# Reshaping a nanobody against ENPP4

The starting design is a 119-residue nanobody that finds no convincing place to sit on its target, the human enzyme ENPP4. None of these binders has been made or tested; structures and binding effects alike are computed.

Target: LPPKLLLVSFDGFRADYLKNYEFPHLQNFIKEGVLVEHVKNVFITKTFPNHYSIVTGLYEESHGIVANSMYDAVTKKHFSDSNDKDPFWWNEAVPIWVTNQLQENRSSAAAMWPGTDVPIHDTISSYFMNYNSSVSFEERLNNITMWLNNSNPPVTFATLYWEEPDASGHKYGPEDKENMSRVLKKIDDLIGDLVQRLKMLGLWENLNVIITSDHGMTQCSQDRLINLDSCIDHSYYTLIDLSPVAAILPKINRTEVYNKLKNCSPHMNVYLKEDIPNRFYYQHNDRIQPIILVADEGWTIVLNESSQKLGDHGYDNSLPSMHPFLAAHGPAFHKGYKHSTINIVDIYPMMCHILGLKPHPNNGTFGHTKCLLVDQWCI

Starting nanobody: EVQLVESGGGVVQPGRSLRLSCAASGFTVSSAWMGWVRQAPGKGLEWIGDIYRGGSRFYNPSLKSLVTISRDDSTNTLYLQMNSLRAEDTAIYYCATGKDYYSIAFDIWGKGTLVTVSS

The two are predicted to dock like this:
């Protein structure tokens, strides 16, 4: 029997939510499987880049999805979360669902995972849903389980994406215990539904399931604003992305724009592209703009004096508040094992191993995750 | 004591709609796996659909376009909406729940409500 894997993302699920809130269903899932308490994601700590890093094993500069808003100077193309369907943006890497379904007698299925409704290298997921945030978790779950149970050739790799707790984290902020408790309880109930459905369909015993996320969330405040308009006139640059990592395309001499920005706020770092810290692995792609501004945690870059967000992400990937978790259960995984930390790029080679796929060149390290797997000598 | 009481059955003309109710006591419907099952005269039990604790709903594929399951936390009631009724929908309709959250079998059943579809 070919191995099967379901990869689930709950967007914006900060790692320490697990210890600060109650998750009876997720805790049962973890008890019979594995937990990685802390996943170090890629910079910038945004949704599109980190979801693509999970499925390619690559840093953003290598896979080309470098932000949720991008501009390519050679082609003059723009990318956003409402304009993300051009294969041009996605073709700098090969995601695992493409590699999987090109194998003999295998299919891939997707319920809303970023990029799965785009033909990448002329290949689109065998079964997929066009992205629509109004589609309920139950409909996504129904489709994914139907495809896992009834497809020919069989679906061996499936993805499922849900927008919470990210949406609520932005709206309320992670420090709003009352609202976040309600939101996180609902997510735990949905995890319970997922597990129950897999059991009811007879899939549970032979399906590997990974539950993870792309990034965390930090508290914002009207007291922590950086007003870009107070430092530089709009006419001097084109704004490609704003907060918390602003992407600045100069309209005049780059050094002049840099000089106007460098002392704008003590709560913001201003980098020329070649000076971006090497630890970000965020330099070697034409989609990374000549100047980036990186706000300190909890600070918001604005063009006026107000912001509507109470929580945000995208900050330095060394910050614990930006890190998600990973939990997994299934025949490939140990039971009751807890691991402290992996890099988000390590998930890809682990998944390739579970599925028996040859990984493309990537930035992950299989050794970091081998202790999660029953077929690896570790202890 | 856990109890389930179905109501809303009766004689209805073909093509019409009908909503059945299941009043629950002894537990909260919003936190339970619950479902509907029917038995036509001389036939075995036929699963209609269910609603999971988290609100996810699953239906018998042959009935999916004809039925909707919902619940109301304020009245602690589960509902079955049936549309475009046909003579073959004549059956006793049961509400049921599982004992435990991860149960895959209904353990607790109501007494049923008869629906007769007849012109």
């Amino acid at each position: 029997l070919p191995p099967k894997l379901l990869l689930v993302s709950f967007d914006g699920f900060r790692a320490d939510y697990l210890k600060n809130y109650e998750f009876p269903h997720l805790q049962n899932f973890i008890k019979e499987g594995v937990l990685v308490e802390h996943v170090k994601n890629v910079f910038i700590t945004k949704t599109f880049p980190n979801h693509y890093s999970i499925v390619t094993g690559l840093y953003e500069e290598s896979h080309g999805i470098v932000a949720n808003s991008m501009y390519d100077a050679v082609t003059k193309k723009h990318f956003s979360d409402s304009n993300d369907k051009d294969p041009f943006w996605w073709n700098e890497a090969v995601p695992i669902w493409v590699t999987n379904q090109l194998q003999e007698n295998r299919s891939s299925a997707a319920a809303m995972w970023p990029g799965t409704d785009v033909p990448i290298h002329d290949t689109i997921s065998s079964y997929f849903m066009n992205y629509n945030s109004s589609v309920s978790f139950e409909e996504r779950l129904n489709n994914i389980t139907m495809w896992l149970n009834n497809s020919n050739p069989p679906v061996t790799f499936a993805t499922l994406y849900w927008e919470e707790p990210d949406a609520s984290g932005h709206k309320y902020g992670p420090e709003d215990k009352e609202n976040m408790s309600r939101v996180l309880k609902k997510i735990d109930d949905l995890i319970g539904d997922l597990v129950q459905r897999l059991k009811m369909l007879g899939l549970w015993e032979n399906l590997n399931v990974i539950i993870t996320s792309d990034h965390g969330m930090t508290q914002c405040s009207q007291d922590r604003l950086i007003n870009l308009d107070s430092c530089i006139d709009h006419s001097y640059y084109t704004l490609i992305d704003l907060s918390p990592v602003a992407a600045i395309l100069p309209k005049i001499n780059r050094t002049e724009v840099y000089n106007k920005l460098k002392n704008c706020s003590p709560h913001m770092n201003v980098y020329l592209k070649e000076d971006i810290p090497n630890r970000f692995y965020y330099q070697h792609n034409d989609r990374i703009q000549p100047i980036i501004l990186v706000a300190d945690e909890g600070w918001t870059i604005v063009l006026n004096e107000s912001s509507q967000k109470l929580g945000d992400h995208g900050y330095d990937n060394s910050l614990p508040s930006m890190h998600p978790f990973l939990a997994a259960h299934g025949p490939a995984f140990h039971k009751g094992y807890k691991h402290s930390t992996i890099n988000i790029v390590d998930i890809y080679p682990m998944m390739c191993h579970i599925l028996g796929l040859k990984p493309h060149p990537n930035n992950g390290t299989f050794g970091h995750t081998k202790c999660l797997l029953v077929d690896q000598w570790c202890i | 004591e856990v109890q389930l009481v179905e109501s809303g059955g009766g004689v209805v003309q073909p093509g019409r709609s009908l909503r059945l109710s299941c009043a629950a006591s002894g537990f909260t419907v919003s936190s339970a796996w619950m479902g509907w099952v029917r038995q036509a005269p001389g036939k075995g039990l036929e699963w209609i659909g269910d609603i999971y604790r988290g609100g996810s709903r699953f239906y018998n594929p042959s009935l999916k376009s004809l039925v909707t399951i919902s619940r109301d936390d304020s009245t602690n009631t589960l509902y079955l909406q049936m549309n475009s009724l046909r003579a073959e929908d004549t059956a006793i309709y049961y509400c049921a729940t599982g004992k435990d959250y991860y149960s895959i079998a209904f353990d607790i059943w109501g007494k049923g409500t008869l629906v007769t579809v007849s012109s």

Numbering is sequential along each chain, with no antibody scheme. Each round mutates the baseline, the best design so far.

## Round 1: p.Ala32Asn + p.Gly35Ser + p.Arg53Ser + p.Thr97Lys + p.Tyr102Asp

Q: These positions span all three binding loops (CDRs) and have no reliable contacts yet. How does the mutant compare with the start?

A: It is predicted to bind far better and becomes the baseline. Asp102 forms a salt bridge with target Lys199, Ser53 grazes target Asp193, and the others make no lasting contact. The charge pair may anchor the binder, though no mutation is isolated.

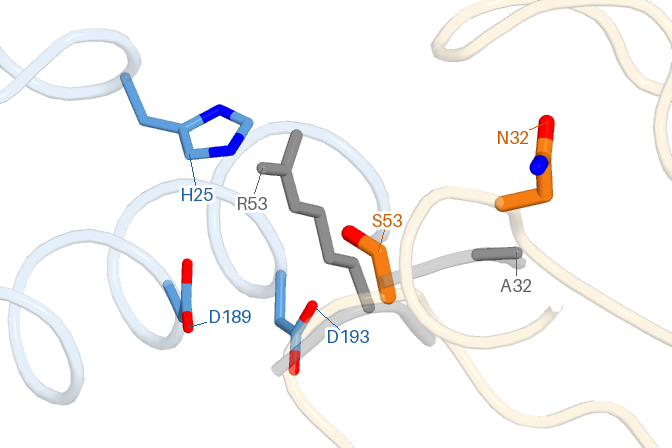
p.Arg53Ser and p.Ala32Asn with target His25, Asp189 and Asp193; old side chains are gray, new ones orange and target residues blue. Throughout, dashed lines are the polar contacts of just the one model drawn; the text goes by what most predictions agree on, which may be fewer bonds.

## Round 2: p.Lys97Arg + p.Asp102Tyr

Q: In CDR3, Lys97 has no stable partner, while Asp102 pairs with target Lys199. Does this variant bind less well?

A: Yes, predicted binding is far weaker, and the baseline stays. No reliable pose remains, plausibly because neutral tyrosine cannot keep the salt bridge, although Arg97 may contribute.

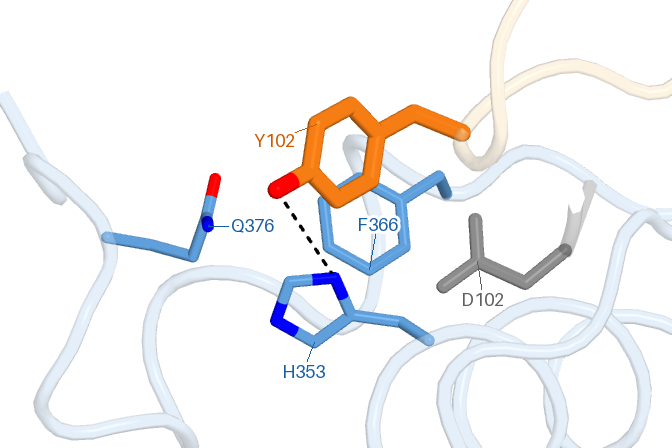
p.Asp102Tyr, with the old binder overlaid on the new pose, near target His353, Phe366 and Gln376.

## Round 3: p.Ser53Tyr + p.Asp100Tyr + p.Tyr101Leu

Q: Ser53 grazes target Asp193, Asp100 has no lasting contact, and Tyr101 hydrogen-bonds to target Gly192 and Gln196. True or false: these mutations strengthen binding.

A: True, modelled binding improves, giving a new baseline. Tyr53, in CDR2, lies against target His25, Asp189, Gly192 and Gln196, hydrogen-bonding to Asp193 and Gln196. Tyr100 and Leu101 only brush the target. The likeliest contributor is Tyr53, whose ring may use the room over the target's glycine.

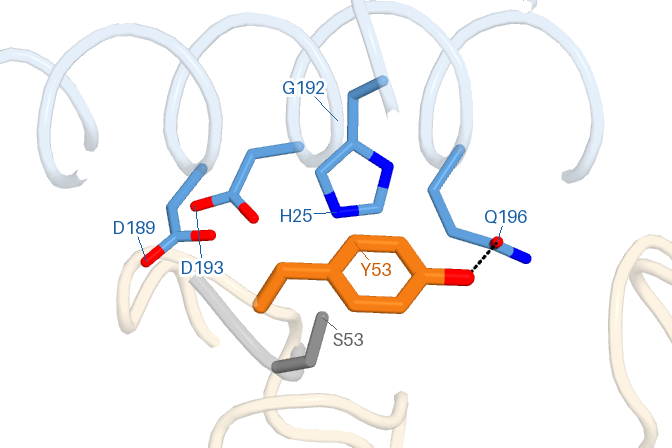
p.Ser53Tyr with target His25, Asp189, Gly192, Asp193 and Gln196.

## Round 4: p.Leu101Tyr

Q: Leu101, in CDR3, brushes target Asn28 and Lys199. Is binding lost with tyrosine here?

A: Predicted binding probably declines, so leucine stays. Tyr101 rests more fully against those same residues, so the contacts do not explain a decline.

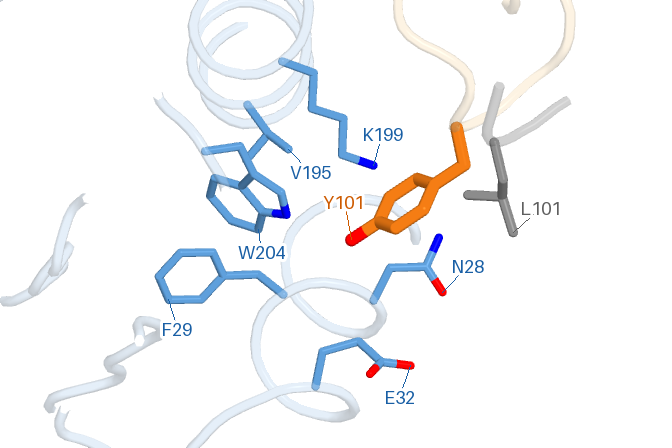
p.Leu101Tyr among target residues including Asn28, Val195 and Lys199.

## Round 5: p.Leu101Tyr + p.Asp102Gln + p.Ile104Arg + p.Ile108His

Q: Leu101 skims target Asn28 and Lys199, and Ile104 target Met200; Asp102 and Ile108 currently have no stable partners. Has binding improved in this version?

A: No, computed binding falls sharply, and the baseline holds. The pose becomes uncertain. Making CDR3 more positive may unsettle it near target Lys199, but the mutations cannot be separated.

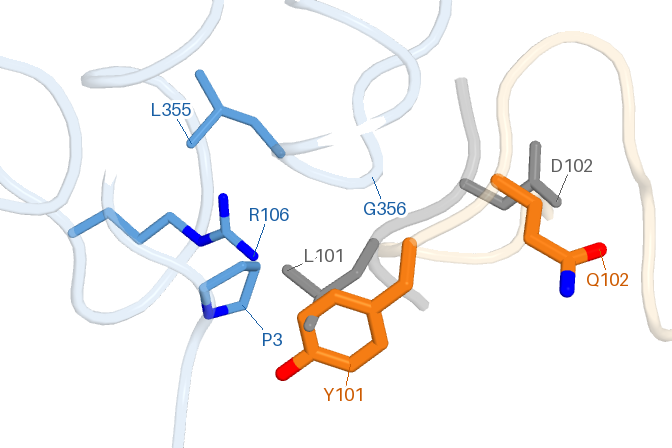
p.Leu101Tyr and p.Asp102Gln, with the old binder overlaid on the new pose, near target Pro3, Arg106, Leu355 and Gly356.

## Round 6: p.Trp33Phe + p.Leu101Tyr + p.Asp102Glu

Q: Trp33, in CDR1, leans on target Gln196, Leu101 makes only glancing contacts, and Asp102 none that last. How does the mutant compare?

A: It is expected to bind worse and is dropped. Phe33 meets target Gln196 and Met200, Tyr101 hydrogen-bonds to target His25, and the backbones of Tyr101 and Glu102 bond to target Gln196. These gains leave the loss unexplained, though the smaller ring at 33 may fit less snugly.

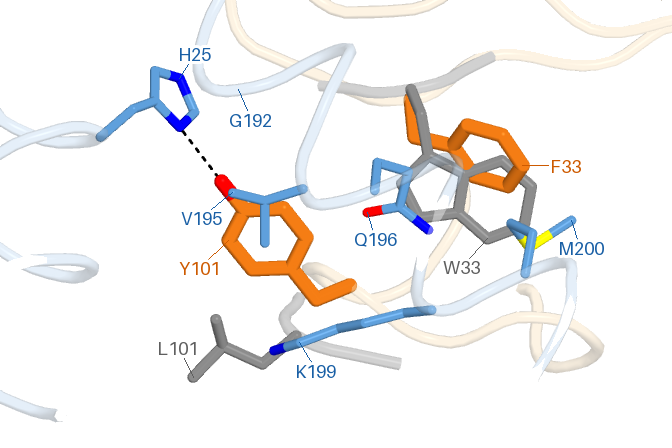
p.Leu101Tyr and p.Trp33Phe, with the old binder overlaid on the new pose, near target His25, Gln196 and Met200.

## Round 7: p.Leu101Tyr + p.Asp102Gln

Q: Leu101 still skims target Asn28 and Lys199, and Asp102 remains unpaired. Does this variant bind less well?

A: Yes, far less well in the prediction, so it is discarded. No dependable pose emerges. Since Tyr101 alone keeps a pose, Gln102 seems poorly tolerated in this version of the loop.

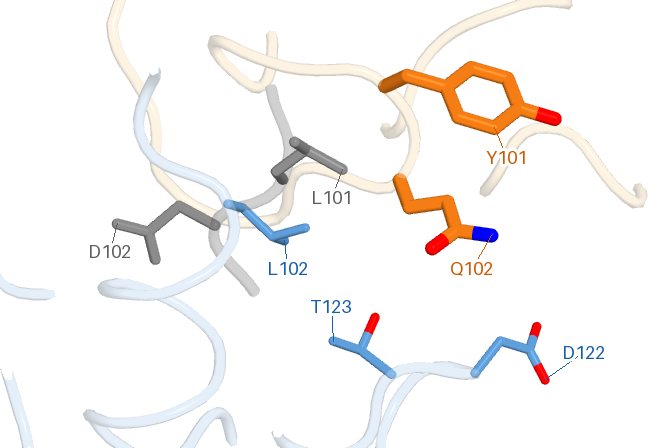
p.Asp102Gln and p.Leu101Tyr, with the old binder overlaid on the new pose, near target Leu102, Asp122 and Thr123.

## Round 8: p.Ser31Asp + p.Leu101Tyr

Q: Ser31, in CDR1, has no stable partner, and Leu101 touches the target lightly. True or false: this pair strengthens binding.

A: False; predicted binding gets much weaker, and the baseline stands. Asp31 just reaches target Lys185, and Tyr101 grazes target Asn28 and Lys199. Binder Ser103 leaves that Lys199, but other contacts form, so the large drop has no clear explanation.

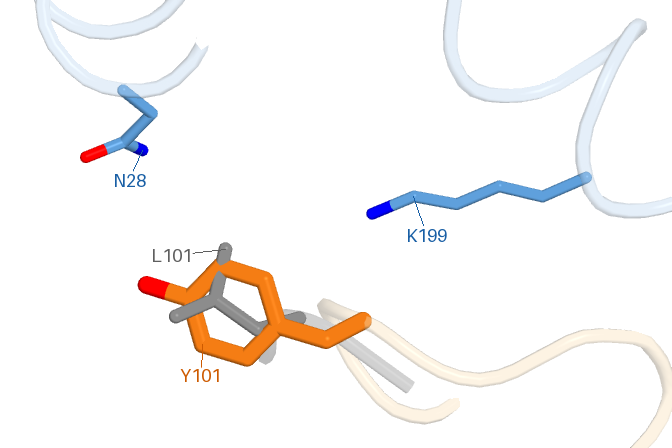
p.Leu101Tyr with target Asn28 and Lys199.

## Round 9: p.Ser31Asp + p.Tyr100Asp + p.Leu101Tyr + p.Asp102Gln + p.Ile104Arg

Q: Ser31 and Asp102 lack stable partners, while Tyr100, Leu101 and Ile104 between them brush target Asn28, Lys199 and Met200. Is binding lost here?

A: No, there is a slight predicted gain, and this becomes the baseline. Asp31 forms a salt bridge with target Lys185. Tyr101 settles among target His25, Asn28, Val195 and Lys199, hydrogen-bonding to the histidine. Gln102's backbone bonds to target Gln196, which Asp100 grazes, and Arg104 rests on target Met200.

Every mutation here except p.Tyr100Asp has appeared in a much weaker variant. Asp100 may let the loop reseat or offset its added positive charge, but it is not tried alone.

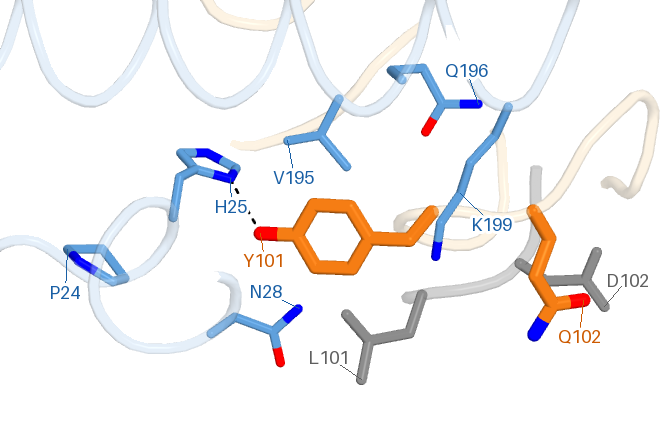
p.Leu101Tyr and p.Asp102Gln with target His25, Asn28, Val195, Gln196 and Lys199.

## Round 10: p.Asp31Ser + p.Gln102Glu + p.Arg104Leu

Q: Asp31, Gln102 and Arg104 engage target Lys185, Gln196 and Met200, respectively. Does replacing them improve binding?

A: No, modelled binding probably declines, so the baseline remains. Leu104 covers target Lys199 and Met200, but Glu102 only skims that lysine and Ser31 loses the salt bridge. Trp33 and Tyr101 also lose hydrogen bonds. The polar losses may outweigh the extra packing.

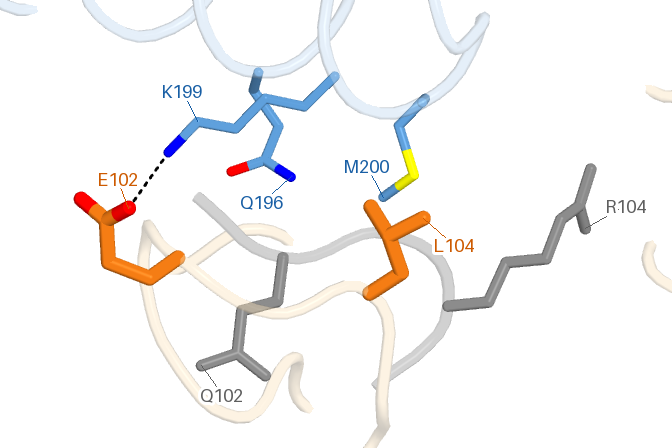
p.Gln102Glu and p.Arg104Leu with target Gln196, Lys199 and Met200.

## Round 11: p.Trp33Met

Q: Trp33 lies against target Gln196 and Met200, hydrogen-bonding to the former. How does methionine compare?

A: It is predicted to bind worse, so tryptophan stays. Met33 keeps only the packing against target Gln196, and binder Gly54 and Tyr101 lose contacts too. The site seems to suit tryptophan's broad ring and NH donor, a combination that methionine and phenylalanine both lack.

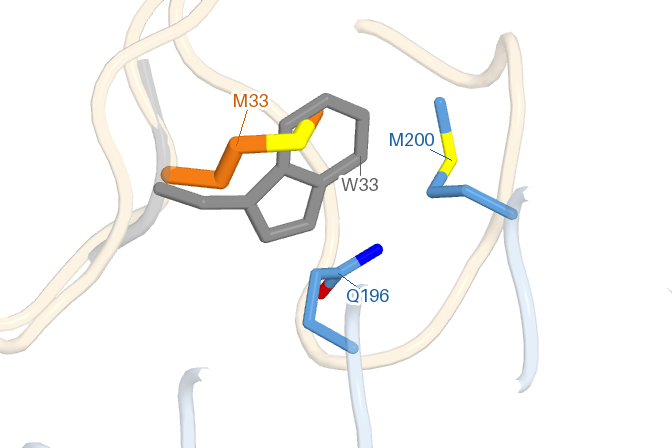
p.Trp33Met with target Gln196 and Met200.

## Round 12: p.Arg104Ile + p.Ile108His

Q: Arg104 rests on target Met200, and Ile108 has no lasting contact. Does this variant bind less well?

A: No, computed binding is about the same, and the baseline is kept. Ile104 meets target Lys199 and Met200, His108 finds no partner, and Tyr101 releases target His25 and Val195. Gains and losses may cancel; position 104 apparently needs no charge.

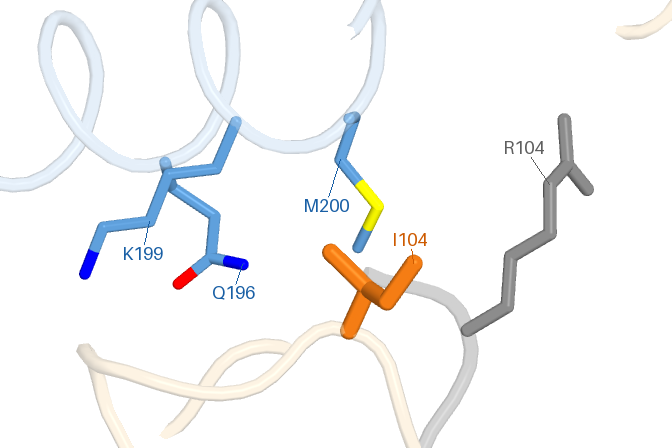
p.Arg104Ile with target Gln196, Lys199 and Met200.

## Round 13: p.Asp31Tyr + p.Gln102Glu + p.Arg104Ile

Q: Asp31 pairs with target Lys185, Gln102 bonds to target Gln196, and Arg104 meets target Met200. True or false: these mutations strengthen binding.

A: False; predicted binding weakens, and the baseline holds. Ile104 keeps the methionine contact, but Tyr31 and Glu102 only graze target Lys185 and Lys199, respectively, and Tyr101 loosens. Since Ile104 is tolerated in round 12, the lost salt bridge or Glu102 is the likelier cause.

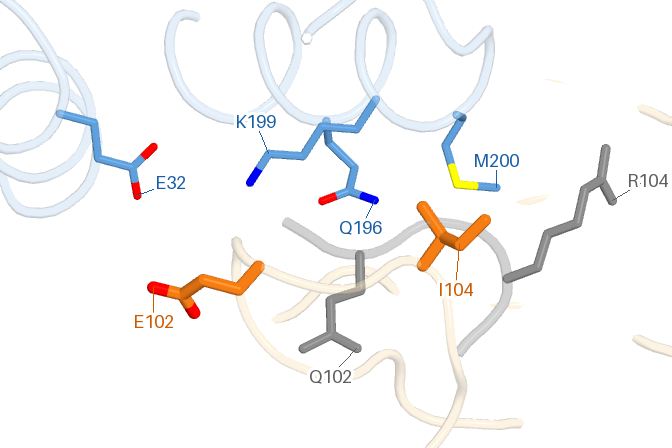
p.Arg104Ile and p.Gln102Glu with target Glu32, Gln196, Lys199 and Met200.

## Round 14: p.Ile108His

Q: Ile108, at the base of CDR3, has no stable target partner. Does histidine improve binding?

A: No, expected binding is on a par, and isoleucine stays. His108 makes no lasting contact either, which probably explains the indifference.

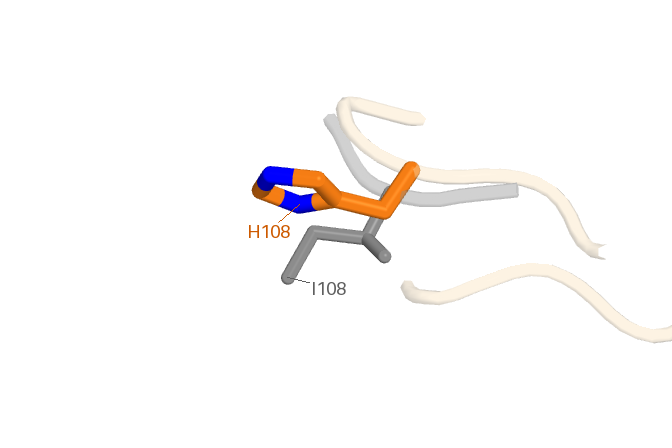
p.Ile108His, with no target residue near enough to draw.

## What ENPP4 wants from a binder

The round 9 design is the best overall, carrying mutations from rounds 1, 3 and 9. It is predicted to bind far better than the start, with moderate confidence in its interface.

Final nanobody: EVQLVESGGGVVQPGRSLRLSCAASGFTVSDNWMSWVRQAPGKGLEWIGDIYYGGSRFYNPSLKSLVTISRDDSTNTLYLQMNSLRAEDTAIYYCAKGKDYQSRAFDIWGKGTLVTVSS

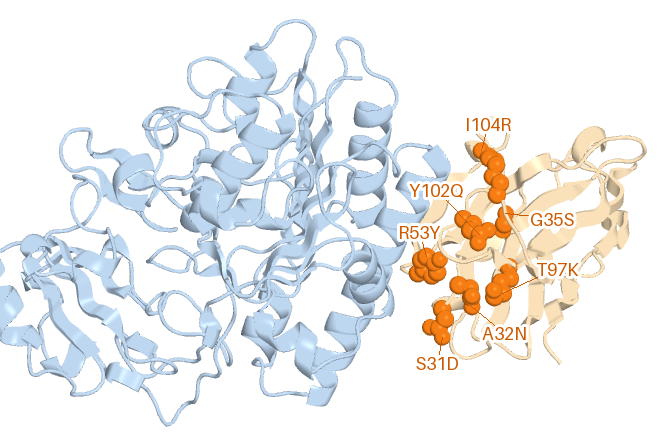
The final complex, with the target pale blue, the binder pale orange and side chains that differ from the start as orange spheres.

The predictions favor hydrogen-bonding aromatics around the target helix bearing Gln196: Trp33, Tyr53 and, given suitable loop neighbors, Tyr101. Opposite charges flank them, with Asp31 meeting target Lys185 and Arg57 meeting target Glu138. CDR2 also grips target Asp193 through Tyr52, Gly54 and Ser56, while Phe58 rests on target Leu141, Asn142 and Arg197, although these positions are never varied.

Position 104 accepts arginine or isoleucine against target Met200, and position 108 accepts isoleucine or histidine. The predictions argue against shrinking Trp33, or giving up Asp31 while introducing Glu102. Above all, they favor treating CDR3 as a unit: Tyr101 and Gln102 fare badly together beside Tyr100, yet sit well alongside Asp31, Asp100 and Arg104.